The target was a Roadblock/LAMTOR2 domain-containing protein from Archaea.

Target sequence: MIEKPLEELSWIEGVREIYVVSQEGFVLFKRGESGEDVAQTLVGYLNNIGLKETELGDLEFGIFDGEKMSSIVVLGKRISLVVFLESEFSLAFTIKKAKEAVQKIESLI

Starting nanobody, numbered sequentially along the chain: QVQLVESGGGSVQAGGSLRLSCAASGTTSDFYALGWFRQAPGKEREGVAALLTVLDETYYADSVKGRFTVSLDNAKNTVYLQMNSLKPEDTALYYCAAVRKGGIFFIGRGAYSYWGQGTQVTVSA

All structures and effects on binding came from computational prediction, and none was confirmed by experiment.

E57Y+Y59K, in the nanobody's CDR2, was predicted to be strongly unfavorable for binding. Both original residues had only grazed the target. Y57 gained a hydrogen bond and K59 a salt bridge, both with target E60, while framework G47 lost a backbone hydrogen bond to target E55. These contacts did not explain so large a drop, and the starting design remained the incumbent.

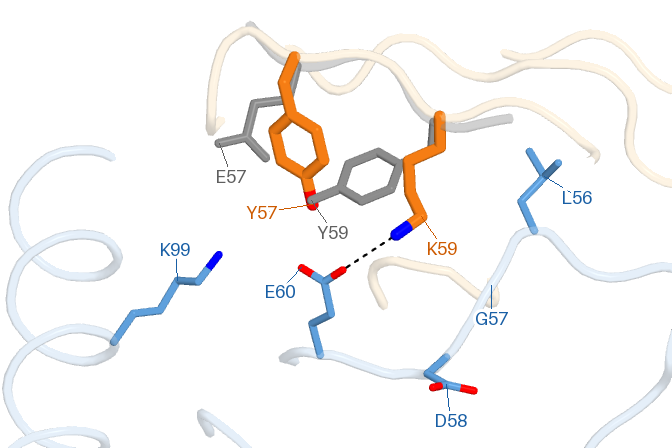
Y59K and E57Y near target L56, G57, D58, E60 and K99, with old side chains gray, new ones orange and target residues blue. These views use one predicted model apiece and draw its polar contacts as dashes; only those that persist from model to model count as bonds in the text.

As a result of L52P+G102N+F106G, much of the predicted affinity was lost. The mutant could not be placed reliably on the target. In the incumbent, L52 of CDR2 had rested against target F61, while in CDR3 the G102 backbone had bonded to target D65 and F106 had covered target L46 and I49. Removing two hydrophobic side chains plausibly contributed.

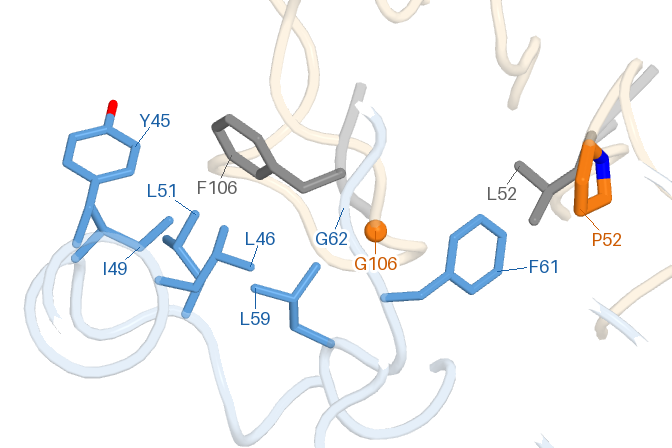
F106G and L52P near target Y45, L46, I49, L51, L59 and F61.

Put simply, L52R+E57S+G103S made the modelled binder stick far less tightly. Its position on the target became uncertain. Arginine put a charge where leucine had met target F61, and serine replaced a glycine whose backbone bonded to target D65, but the effects could not be separated.

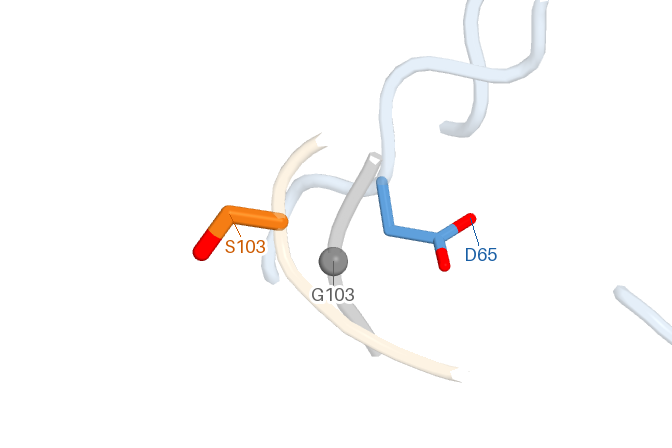
G103S beside target D65.

The I104M change in CDR3 seemed to hurt predicted binding. Methionine kept the contact with target F64 and reached target Y45. However, G47 and G103 each lost a hydrogen bond, F105 lost its packing against target I63, and binder E46 came near the like-charged target E55. Those shifts may have outweighed the longer reach.

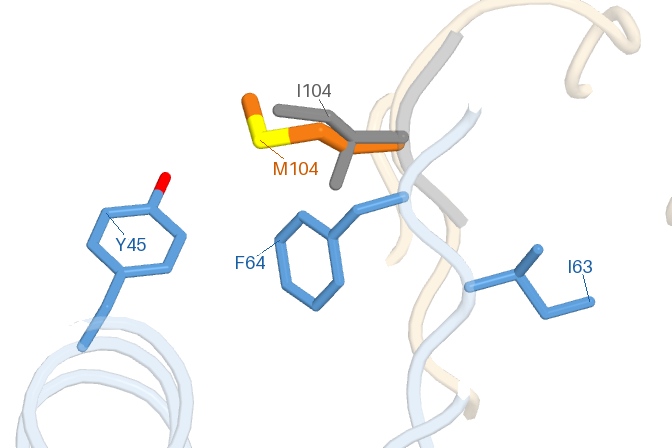
I104M with target Y45, I63 and F64.

Y32V+G103F+I107L was predicted to be highly unfavorable. No dependable complex emerged. Y32, in CDR1, had touched target I63, D65 and L91 and hydrogen-bonded to D65, while I107 had lain against target L56 and L59. Valine lacks tyrosine's reach and hydroxyl, a possible cause, although either accompanying substitution could have contributed.

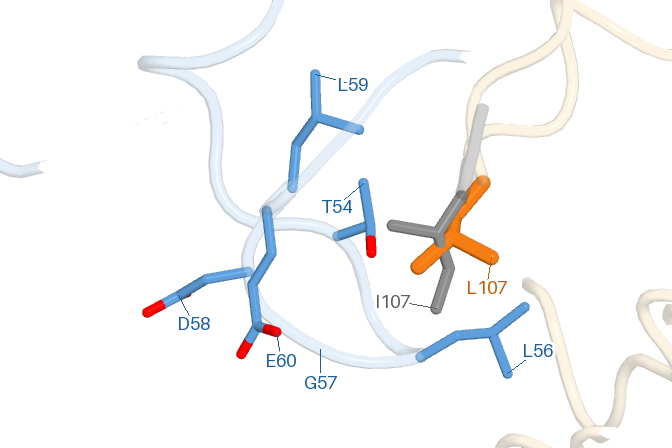
I107L near target T54 and L56 through E60.

With I104M+F106I+I107S, predicted affinity was gained, and this mutant became the incumbent. M104 touched target Y45 and F64, I106 met target Y45 and L46, and binder R109 settled against target I49, which F106 had covered. At 107, hydrophobic contact with target L56 and L59 gave way to hydrogen bonds with the backbone of target D58, E60 and F61, including a main-chain pairing with F61. A small polar residue apparently suited this spot, where a target loop runs into a strand. Since I104M alone had hurt, the gain presumably depended on one or both of its partners.

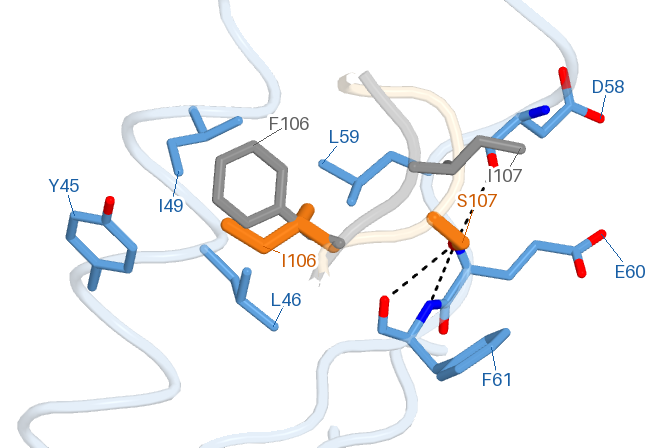
F106I and I107S with target Y45, L46, I49 and D58 through F61.

F105N+R109F left the modelled binder holding on much less tightly. F105 had lain across target F61 and I63 and paired its backbone with I63, whereas asparagine made only glancing contact. F109 moved from target I49 to the L56–L59 loop, and S107 lost its bonds to target D58 and E60. The new aromatic contact apparently could not make up for these losses.

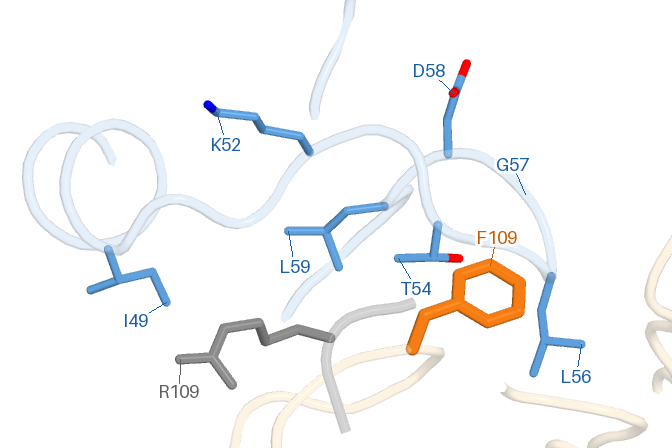
R109F near target I49, K52, T54 and L56 through L59.

The S107I reversion seemed to hurt predicted binding badly. Isoleucine touched target L59 but made none of serine's hydrogen bonds, and I106 slipped away from target Y45. This isolated serine as an important part of the incumbent, probably because it could approach and bond to the target's exposed backbone.

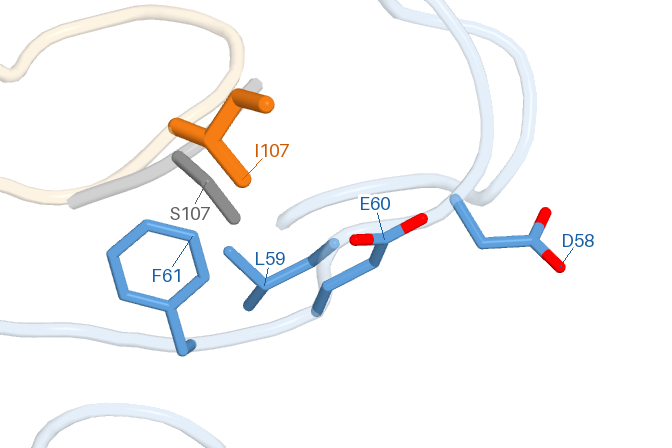
S107I with target D58, L59, E60 and F61.

G103Y+R109S was computed to be favorable for binding, and both substitutions were carried forward. Y103 kept glycine's main-chain pairing with target D65 and added another backbone hydrogen bond to that residue. S109 gave up arginine's contact with target I49 and found no lasting replacement. The tyrosine ring showed no packing of its own, so the benefit may have lain in loop shape, and neither substitution could be credited alone.

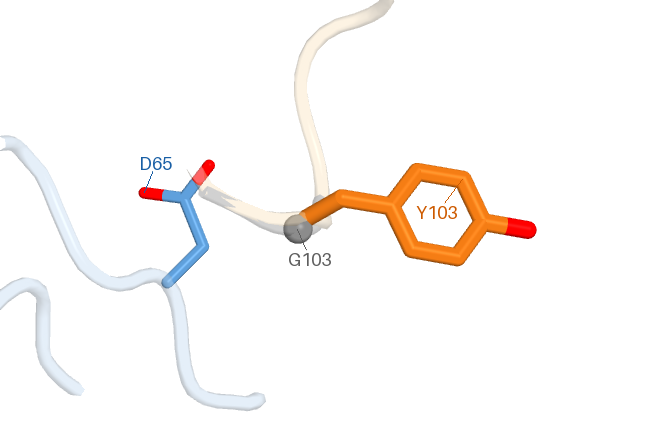
G103Y beside target D65.

After K101Y+S107R+G110P, predicted affinity fell steeply. The model found no trustworthy binding arrangement. K101 and G110 had merely brushed target D65 and E55, respectively, but S107 had been closely bonded to the target backbone. Arginine there was a likely liability, and proline may also have distorted CDR3.

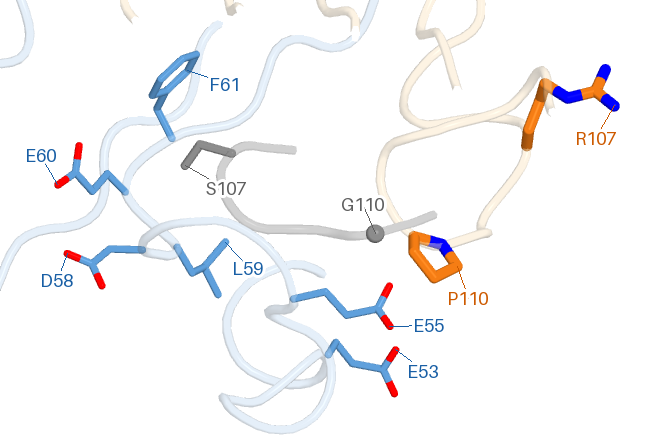
S107R and G110P, overlaid on the earlier design's pose, near target E53, E55 and D58 through F61.

In plain terms, V54L+Y103H+G108M loosened the binder's predicted grip. L54 in CDR2 traded target I63 for L91 and A92 on a helix, and H103 lost the bonds to target D65. G108 had paired its backbone with target E55 and L56. Methionine instead bonded to target T54 and lay along L56–D58, while S107 lost its bond to target D58. The lost backbone bonds may have outweighed the added packing.

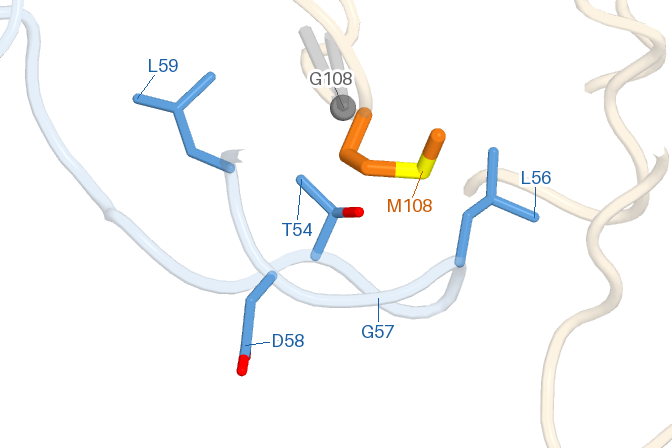
G108M with target T54 and L56 through L59.

The G102D change appeared to do serious harm to predicted binding. The complex could no longer be modelled with confidence. Glycine's backbone had bonded to target D65, so aspartate probably brought two negative charges together. Any side chain might also have strained this part of CDR3, which would fit the earlier mutant containing G102N.

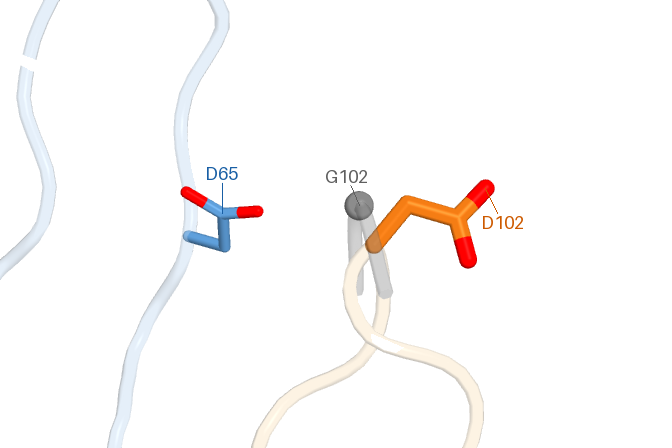
G102D beside target D65.

G108Y was very unfavorable for binding in the prediction. Tyrosine spread over target L56, G57, D58 and E60 and bonded through the backbone to target T54, but glycine's pairing with target E55 and L56 disappeared. Binder F37, A50 and S107 also lost contacts with this loop, as they had in the mutant containing G108M. A bulky side chain seemed to push the loop out of its close fit.

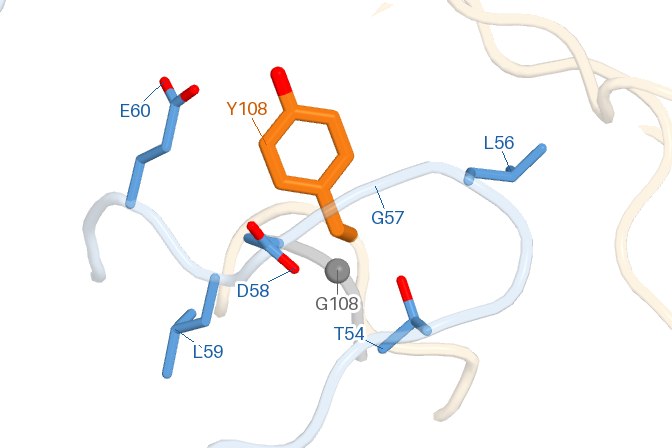
G108Y with target T54 and L56 through E60.

As a result of S107F, computed affinity dropped sharply. Phenylalanine touched target E60 and F61 and kept the main-chain pairing with F61, but lost serine's other hydrogen bonds. Y103 also lost its pairing with target D65. Like isoleucine, it suggested that hydrophobic bulk was a poor substitute for a small hydroxyl group here.

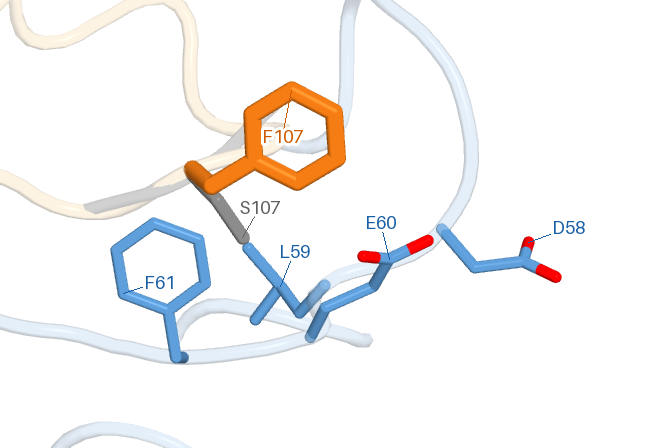
S107F with target D58, L59, E60 and F61.

Simply stated, Y32W+F105L+G108R made the binder adhere far more weakly in the model. W32 kept contact with target I63 and D65 but lost target L91 and the hydrogen bond to D65. L105 held on to target I63 but no longer reached F61. R108 formed a salt bridge with target E60 while giving up glycine's backbone pairing, and G102 lost its bond to target D65. One new charge pair was apparently too little compensation.

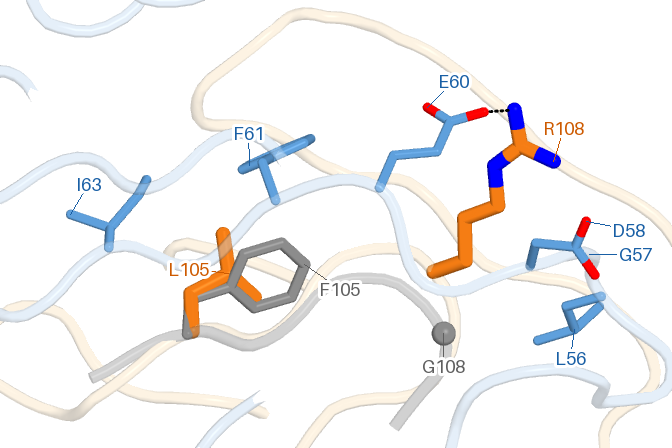
G108R and F105L with target L56, G57, D58, E60, F61 and I63.

The Y32L change seemed to damage predicted binding severely. Leucine only skimmed target I63 and D65, losing both the hydrogen bond and the contact with target L91. Y103 lost a bond to target D65 too. Tyrosine probably suited this mixed surface by offering a ring to the hydrophobic residues and a hydroxyl to the aspartate.

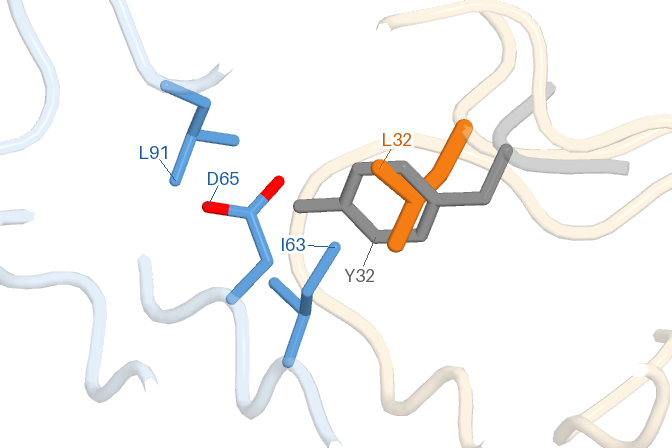
Y32L with target I63, D65 and L91.

Y32G+G110D was predicted to be deeply unfavorable. No convincing docked structure was obtained. Glycine removed the whole tyrosine side chain, and aspartate placed a negative charge near target E55. Given the Y32L result, the first substitution might have been enough by itself.

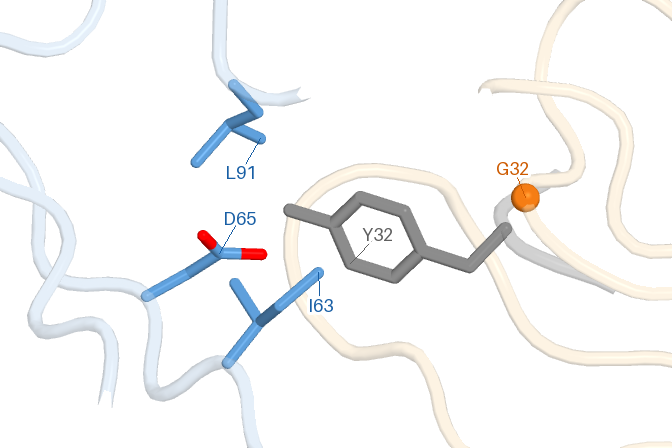
Y32G, overlaid on the earlier design's pose, near target I63, D65 and L91.

Through V54I, predicted affinity was gained, and the substitution was kept. Valine had touched target I63 on the strand, whereas isoleucine met target L91 and A92 on the helix. The extra carbon apparently improved the hydrophobic fit. Leucine had reached the same pair, but its effect had been entangled with Y103H and G108M.

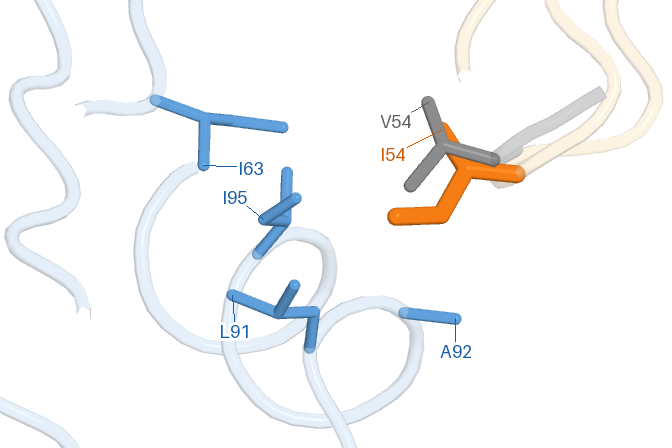
V54I with target I63, L91, A92 and I95.

The best design overall carried V54I+G103Y+I104M+F106I+I107S+R109S. It had a confidently modelled interface and was predicted to bind far better than the starting nanobody.

Final sequence: QVQLVESGGGSVQAGGSLRLSCAASGTTSDFYALGWFRQAPGKEREGVAALLTILDETYYADSVKGRFTVSLDNAKNTVYLQMNSLKPEDTALYYCAAVRKGYMFISGSGAYSYWGQGTQVTVSA

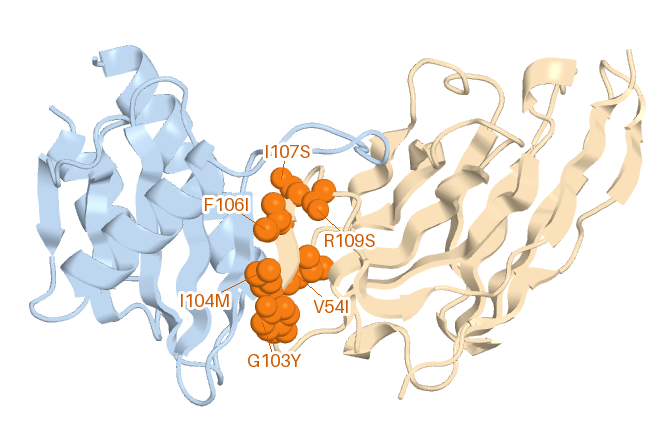
The whole final complex, with the target pale blue, the binder pale orange and side chains that differ from the start as orange spheres.

The predictions favored a CDR3 that followed the target's backbone from L56 to D65, with hydrogen bonds from binder positions 102, 103, 105, 107 and 108. They favored glycine at 102 and 108, a small hydroxyl-bearing serine at 107, and tyrosine at 32 to span target I63, D65 and L91.

Hydrophobic side chains supplied most of the rest. Binder F105 and L52 met target F61, M104 met target F64, and I106 met target Y45 and L46, though M104 was unfavorable on its own and the other three were never varied singly. Binder I54 and L55 covered the target helix from L91 to K96, with isoleucine preferred to valine at 54, and binder E57 formed a salt bridge with target K99.

The predictions argued against bulk at binder positions 107 and 108, an acid at 102 beside target D65, and replacing Y32. Mutants that added a salt bridge to target E60 also fared poorly, and extra side-chain contact generally did not pay when backbone hydrogen bonds were lost.